# Shaping a minibinder against a Cytophagales response regulator domain

The site on this target, a response regulatory domain-containing protein from Cytophagales, poses a problem of mixed chemistry. Its helices present leucine, valine and phenylalanine side chains among carboxylates, arginines and an asparagine. A binder has to cover the nonpolar surface while offering partners to any polar groups it takes away from water. Ours is a 71-residue minibinder that meets the site with two helices and their adjoining loops.

Target sequence: MNIVIIEDEQDLGVLMRNFLVRRLNIKLPDKTIKIATSISEGMHFIKEMKPDWIFLDNNLPDGKGINEITYIKSMTGEKTVKVVMMSAMTNLKEEAFRNGADYFLDKPISFVEVSRIIGSPA

Starting binder: SEPPMTPQELKDLVADNVREITVEPHTARMIFDFVRELEVESGFSPGEAAELTADAERLVGEKKARVAAAQ

The two are predicted to dock like this:
Amino acid sequence: MNIVIIEDEQDLGVLMRNFLVRRLNIKLPDKTIKIATSISEGMHFIKEMKPDWIFLDNNLPDGKGINEITYIKSMTGEKTVKVVMMSAMTNLKEEAFRNGADYFLDKPISFVEVSRIIGSPA
Amino acid sequence: SEPPMTPQELKDLVADNVREITVEPHTARMIFDFVRELEVESGFSPGEAAELTADAERLVGEKKARVAAAQ
Repeated sequence: MNIVIIEDEQDLGVLMRNFLVRRLNIKLPDKTIKIATSISEGMHFIKEMKPDWIFLDNNLPDGKGINEITYIKSMTGEKTVKVVMMSAMTNLKEEAFRNGADYFLDKPISFVEVSRIIGSPA
Repeated sequence: SEPPMTPQELKDLVADNVREITVEPHTARMIFDFVRELEVESGFSPGEAAELTADAERLVGEKKARVAAAQ
């Protein structure tokens, strides 16, 4: 299982990664988690790793994450990647799902909700 | 699905995060909120929750002191 976290607040990305490592037992040889702090870095990791999960923040230094979901889904195949949109603006939820997001997390992030989402991939 | 995290697993996770993050006022609050959320959802006893919270506060405080002394 490969995961990309796209979040410009690096310490939040580290917190999420450490939680996911312990929750998912990421010690298996073919599992990795990468943290990108920009859209461009995130796109690089997505192309390189072909992740199973993407945690995508909206406010990033080089644009809005919500505007990248459709491109991500077209690039990686919607059935092979789960996109989790993260935002403090709950009014973006419908647009995120229209753009192809699989899940939406309100900020501040609930790690109980992260665990529930990862444990029940629909 | 239930969050099966044990008290020791939460303690270890807090230690990892304190080691790896910058521990400024904002990031310290993220750790405390994270601990509180997992204590509630994991159903720890009041004694276990108080001990985990105190341990998190101690680790954060020790890191803040080391960072301040290095500046």

Every structure and binding outcome here is computed, and none has been measured. Each variant is built on the best design so far, called the template, and compared with it. Edited residues always belong to the binder.

## 1. Arginine in place of Ile21

Ile21 sits in the loop between the binder's first two helices, resting against target Asp11 and Val14. In silico, arginine here should sharply lower affinity for the target. The prediction settles on no reliable binding arrangement, so there are no new contacts to inspect. A long, charged side chain is probably a poor substitute for compact hydrocarbon beside the valine, even with an aspartate nearby.

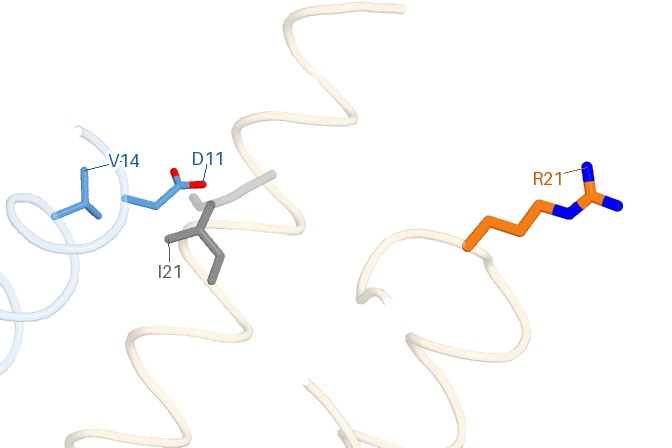
Arginine (orange) in place of Ile21 (gray), laid onto the earlier design's pose, with target Asp11 and Val14 in blue. Here and below, any dashes link polar atoms that lie close in one sampled model; the text goes by what most predictions agree on, which may be fewer bonds.

## 2. Serine in place of Thr27

Thr27, in the second helix, leans on target Asp11. Carrying serine instead, the modelled complex appears far more stable than the template.

Ser27 keeps that contact and adds a hydrogen bond to Asp11, while binder Met30 gains contact with target Glu9 and Asp11. Removing the threonine methyl plausibly lets the hydroxyl turn toward the carboxylate and the helix settle closer. This variant becomes the template.

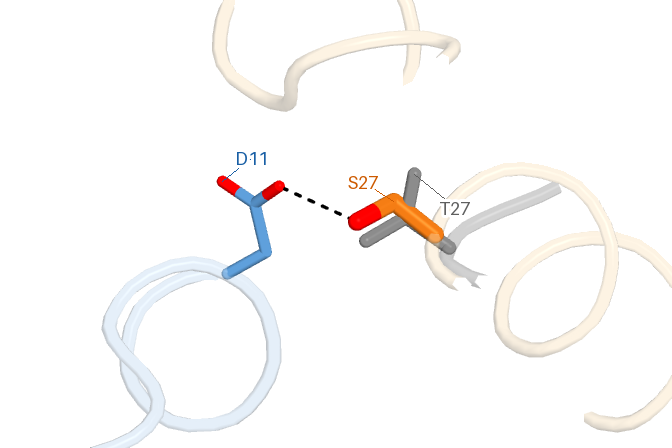
Serine in place of Thr27, beside target Asp11.

## 3. Phenylalanine in place of Met30

A turn further along that helix, Met30 lies across target Glu9, Asp11 and Leu12. The phenylalanine variant is predicted to bind much more weakly than the template.

The ring touches target Leu12 and Leu15 but gives up both acidic residues, and binder Phe34 loses its own contact with Leu15. A flexible methionine seems to follow this uneven surface in a way that a rigid ring cannot. Met30 stays.

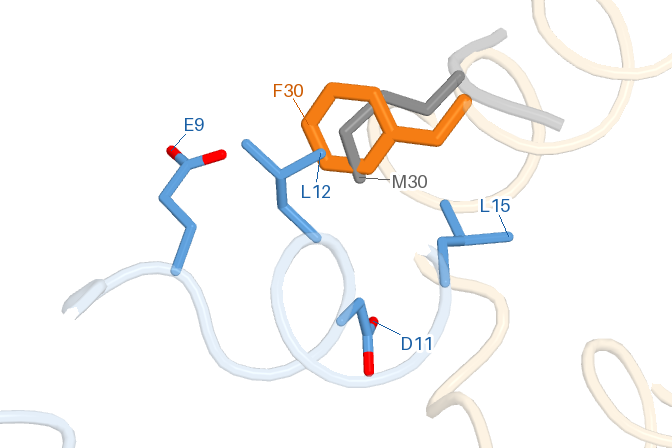
Phenylalanine in place of Met30, with target Glu9, Asp11, Leu12 and Leu15.

## 4. Arginine in place of Ile21, with Ser27 present

In the current template, Ile21 reaches target Leu15 as well as Asp11 and Val14. By computation, arginine in this setting should greatly reduce affinity. Once again no trustworthy complex emerges. The improvement at position 27 evidently does not make up for putting a charge into this largely nonpolar contact.

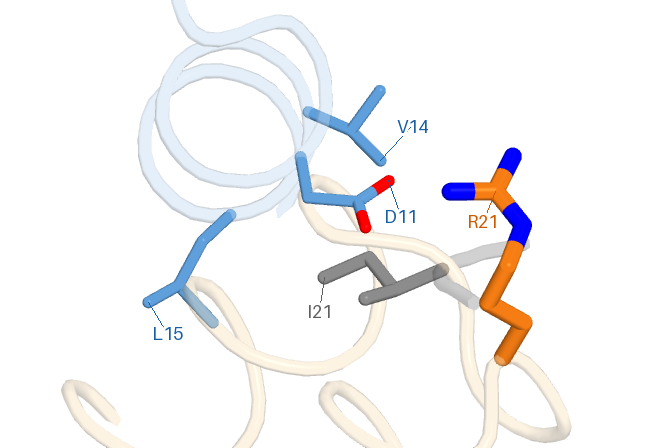
Arginine in place of Ile21, laid onto the earlier design's pose, with target Asp11, Val14 and Leu15.

## 5. Histidine in place of Glu2

Glu2, on the binder's N-terminal tail, forms a salt bridge with target Arg23. With histidine there, the predicted complex looks about as stable as the template.

His2 hydrogen-bonds to Arg23 and lies against both it and target Gly119. Exposed salt bridges are often worth little because water competes for both charges, so these new contacts may be an even exchange. The template keeps Glu2.

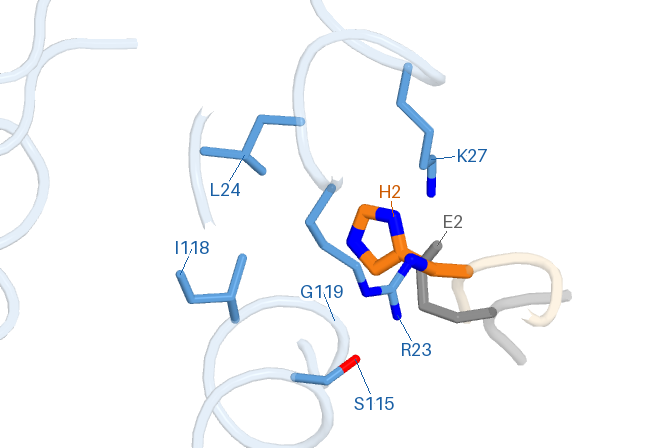
Histidine in place of Glu2, with target residues including Arg23 and Gly119.

## 6. Glutamine in place of Pro3

The next tail residue, Pro3, hydrogen-bonds to target Arg23 through its backbone. The glutamine variant is expected to bind on par with the template.

Gln3 makes the same bond. Since the main chain supplies the interaction, the side chain probably matters little in this exchange. The edit is not carried forward.

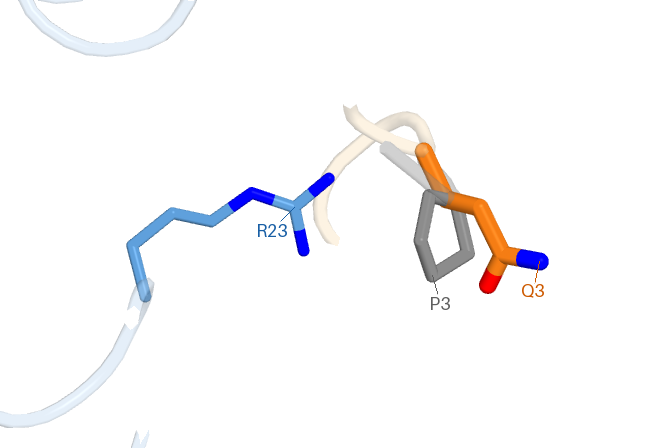
Glutamine in place of Pro3, beside target Arg23.

## 7. Tyrosine in place of Met5, lysine in place of Ile21

Met5, in the tail, only grazes target Phe19 and Arg23, whereas Ile21 sits against target Asp11, Val14 and Leu15. In silico, the two edits together should lower affinity severely.

The binder cannot be placed with confidence, and neither edit is kept. Lysine is the likelier cause, given how arginine fares at that position, but the tyrosine's share cannot be separated out.

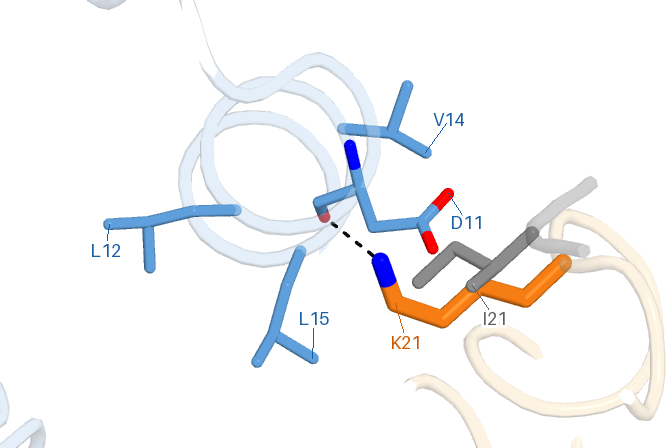
Lysine in place of Ile21, with target Asp11, Leu12, Val14 and Leu15.

## 8. Tyrosine in place of Asp16

Asp16, in the first helix, pairs its charge with target Arg22. Carrying tyrosine, the modelled complex appears far less stable than the template.

Tyr16 rests on target Asn18, the salt bridge is gone, and binder Pro3 loses its backbone bond to target Arg23. This ion pair seems harder to replace than the one at position 2, perhaps because it helps position a whole helix. Asp16 is retained.

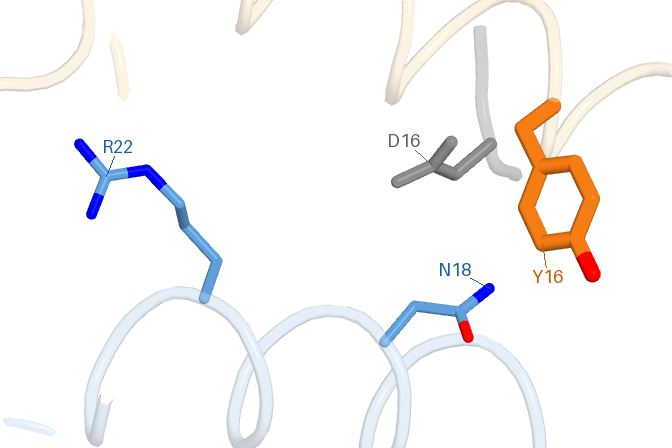
Tyrosine in place of Asp16, with target Asn18 and Arg22.

## 9. Serine in place of Ile21

Here a small, neutral side chain replaces the isoleucine that covers target Asp11, Val14 and Leu15. The serine variant is predicted to show much weaker binding than the template.

Ser21 scarcely reaches Asp11. Binder Thr22 also stops packing against that aspartate, although binder Asn17 gains contact with target Asn18. Added charge therefore cannot be the whole explanation at position 21. The common problem is probably the loss of isoleucine's nonpolar bulk, and Ile21 stays.

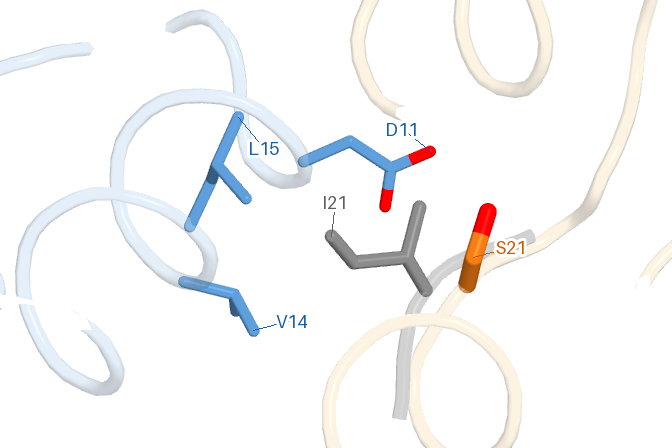
Serine in place of Ile21, with target Asp11, Val14 and Leu15.

## 10. Tyrosine in place of Phe34

Phe34 projects from the second helix toward target Leu15, Phe19 and Phe111. By computation, adding a hydroxyl to its ring should lower affinity.

Tyr34 keeps Leu15 and Phe111 but loses Phe19, and binder Met30 trades target Glu9 for Leu15. The hydroxyl likely brings unwanted length and polarity to a hydrocarbon cluster. The template is unchanged.

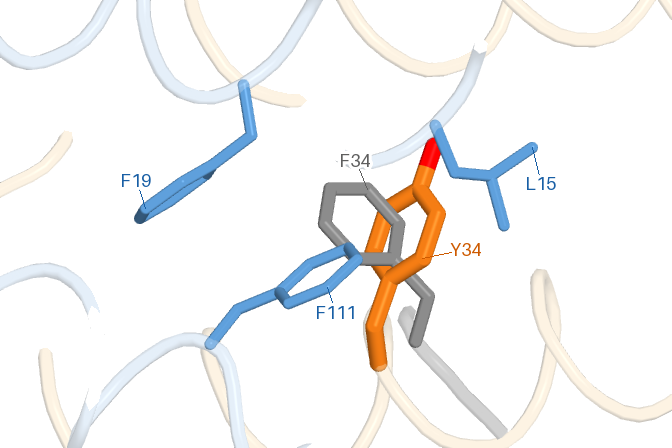
Tyrosine in place of Phe34, with target Leu15, Phe19 and Phe111.

## 11. Tyrosine in place of Glu20

At the end of the first helix, Glu20 lies along target Val14 and forms a salt bridge with target Arg17. With tyrosine substituted, the computed complex appears much less stable than the template.

No dependable pose is found, so the reason must be inferred from the old contacts. Glutamate offers methylenes to the valine and a charge to the arginine, a combination that a neutral ring cannot supply. Glu20 remains.

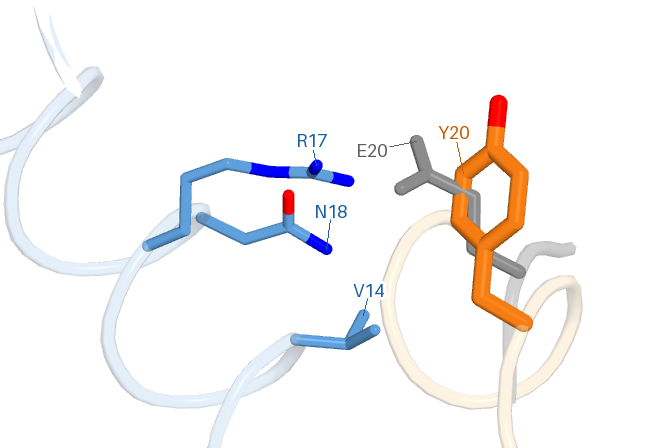
Tyrosine in place of Glu20, with target Val14, Arg17 and Asn18.

## 12. Tyrosine in place of both Glu2 and Ser27

Glu2 pairs with target Arg23, and Ser27 touches and hydrogen-bonds to target Asp11. The double variant is expected to bind far more weakly than the template.

Tyr2 spreads over target Arg23, Leu24, Ile118 and Gly119, with a backbone bond to Arg23. Tyr27 still touches Asp11 but loses the hydrogen bond, and binder Ile21, Thr22 and Met30 all lose some packing. That pattern suggests crowding at position 27, although neither edit is tested alone. Both are dropped.

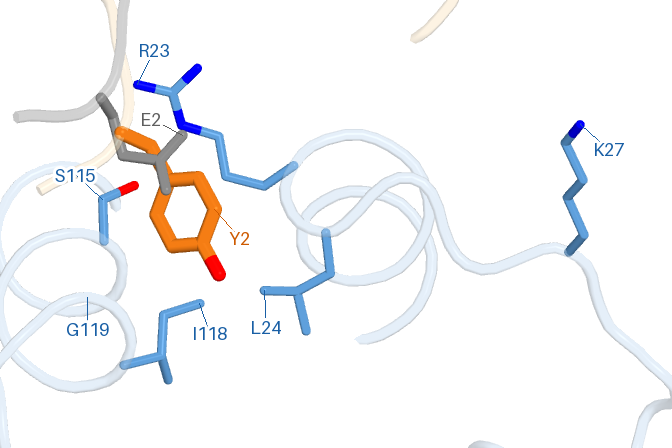
Tyrosine in place of Glu2, with target residues including Arg23, Leu24, Ile118 and Gly119.

## 13. Phenylalanine in place of Glu2, leucine in place of Ile31

Glu2 has its salt bridge to target Arg23, while Ile31, in the second helix, makes no consistent contact with the target. In silico, this pair of edits should raise affinity.

Phe2 covers target Arg23, Leu24, Ser115, Ile118 and Gly119. Arg23 finds a new charge partner in the binder's own Glu9 and gains contact with binder Met5. Leu31 just brushes target Leu15, which binder Ile21 no longer reaches. Burial of the ring is an attractive explanation, but the gain belongs to the pair, and both edits enter the template.

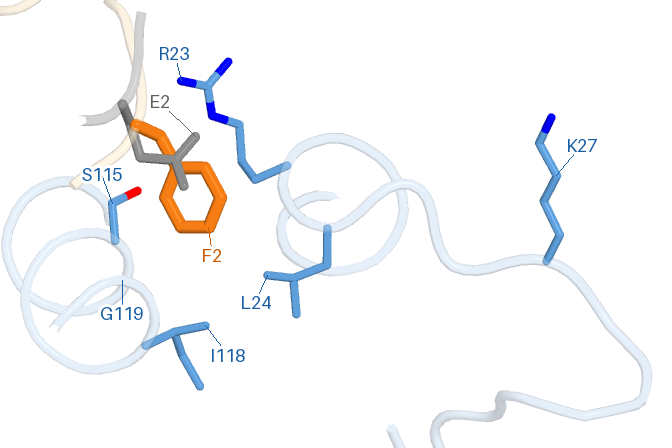
Phenylalanine in place of Glu2, with target residues including Arg23, Leu24, Ser115, Ile118 and Gly119.

## 14. Methionine in place of Phe34

In this template, Phe34 rests only on target Phe111. Carrying methionine, the modelled complex appears more stable than the template.

Met34 keeps that contact, while binder Leu31 settles onto target Leu15 and binder Asn17 onto target Asn18. The slimmer, flexible chain may let its neighbours close in, which would also fit the poorer result with the bulkier tyrosine. Met34 is carried forward.

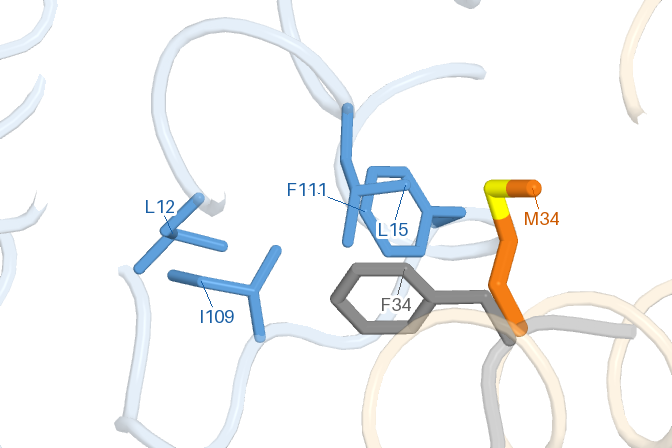
Methionine in place of Phe34, with target Leu12, Leu15, Ile109 and Phe111.

## 15. Serine in place of Thr22

Thr22, in the connecting loop, hydrogen-bonds to target Asp11 through both backbone and side chain. The serine variant is predicted to bind about as well as the template.

Ser22 preserves these bonds, suggesting that the methyl is dispensable. Elsewhere, binder Met34 gains target Leu15, and binder Glu20 loses a hydrogen bond to target Asn18. The template keeps Thr22.

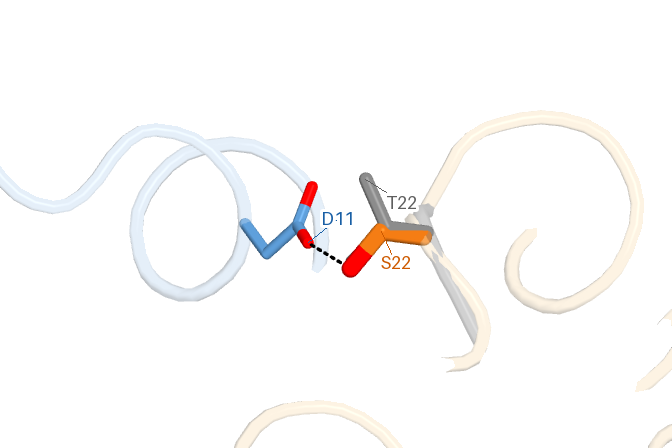
Serine in place of Thr22, beside target Asp11.

## 16. Lysine in place of Asn17, serine in place of Met30

Asn17, in the first helix, touches target Leu15 and Asn18 and hydrogen-bonds to the latter. Met30 now spans target Glu9, Asp11, Leu12 and Leu15. By computation, replacing both should cut affinity sharply.

The prediction yields no convincing complex. Lysine may bring charge too close to Leu15, and serine is probably too short to cover methionine's surface. Either or both could be responsible, and neither is kept.

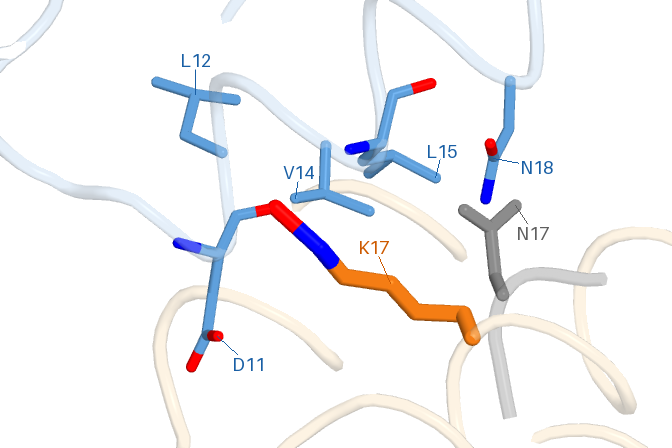
Lysine in place of Asn17, with target residues including Val14, Leu15 and Asn18.

## 17. Arginine in place of His26

His26, early in the second helix, hydrogen-bonds to target Glu9. With arginine there, the predicted complex looks about as stable as the template.

Arg26 lies against that glutamate and forms a salt bridge, and binder Met34 picks up target Leu15. The cost of ordering and partly desolvating a long side chain may cancel the gain. His26 stays.

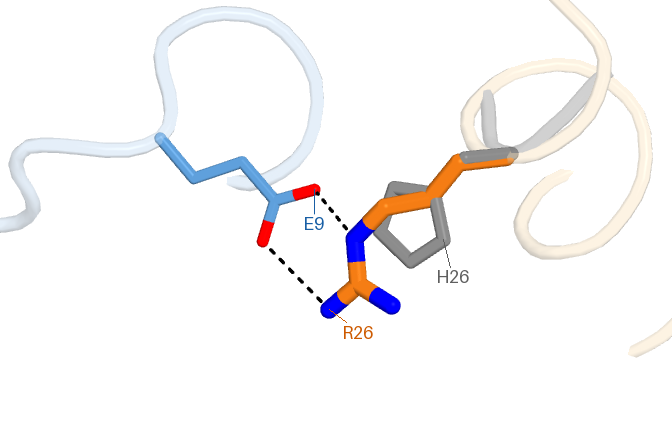
Arginine in place of His26, beside target Glu9.

## 18. Phenylalanine in place of Asn17

This edit replaces the amide that sits against target Leu15 and hydrogen-bonds to target Asn18. The phenylalanine variant is expected to show far weaker binding than the template.

Phe17 holds only Leu15. Binder Ile21 also comes off target Val14, and binder Leu31 off Leu15. The ring likely removes a polar match and props the surfaces apart, so Asn17 is retained.

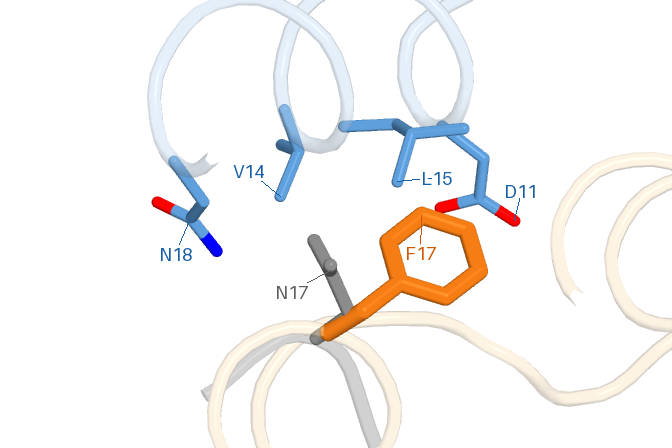
Phenylalanine in place of Asn17, with target Asp11, Val14, Leu15 and Asn18.

## 19. Valine in place of Thr22, methionine in place of Glu41

Thr22 engages target Asp11 through backbone and hydroxyl, and Glu41, late in the second helix, leans on target Val112. In silico, these edits together should lower affinity.

Val22 keeps only the backbone bond, Met41 still touches Val112, and binder Met34 gains target Leu15. Since serine is tolerated at position 22, the missing hydroxyl is a reasonable suspect, though Met41 may contribute. Neither edit is adopted.

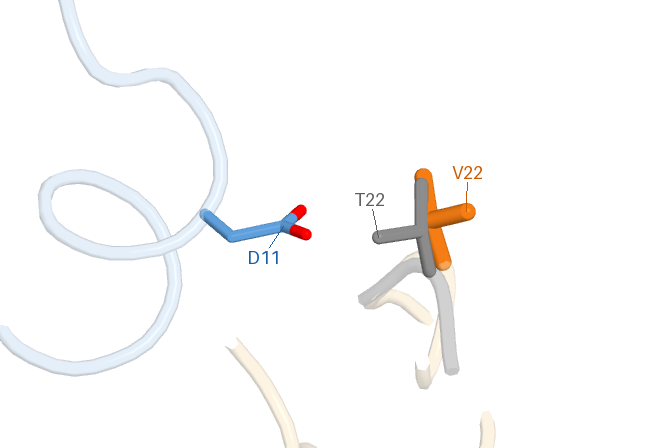
Valine in place of Thr22, beside target Asp11.

## What this target wants from a binder

The best design overall is variant 14, carrying Phe2, Ser27, Leu31 and Met34. Its interface is modelled with confidence, and it is predicted to bind far better than the starting design.

Final binder: SFPPMTPQELKDLVADNVREITVEPHSARMLFDMVRELEVESGFSPGEAAELTADAERLVGEKKARVAAAQ

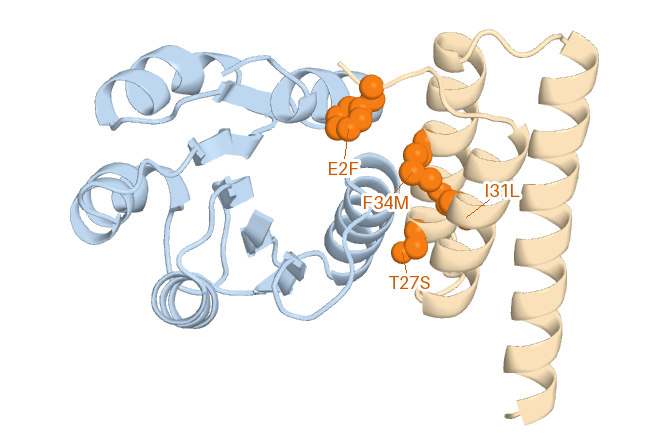
The whole final complex, with the target pale blue, the binder pale orange and the side chains that differ from the start as orange spheres.

Around target Asp11, the predictions favor small hydroxyl side chains: serine at binder position 27, and threonine or serine at 22. Beside them they favor nonpolar Ile21 against target Val14. The binder's first helix does best with matched polar groups, namely Asp16 for target Arg22, Asn17 for target Asn18, and Glu20 for target Arg17.

Over target Leu12, Leu15 and Phe111, the models prefer flexible methionines at binder positions 30 and 34. They also favor Phe2 on the patch around target Leu24 and Ile118, though only its combination with Leu31 is tested. Binder Leu13 and Leu38 cover target Phe19, and binder Glu37 hydrogen-bonds to target Ser110 and the adjoining backbone, but no variant probes their importance. Positions 3 and 26 tolerate the edits tried.

The predictions argue against charged or small polar residues at binder position 21, and against aromatic rings at 16, 17, 20, 30, 34 and probably 27. Across the middle of this site, they favor side chains slim enough to let the surfaces meet with their polar partners intact.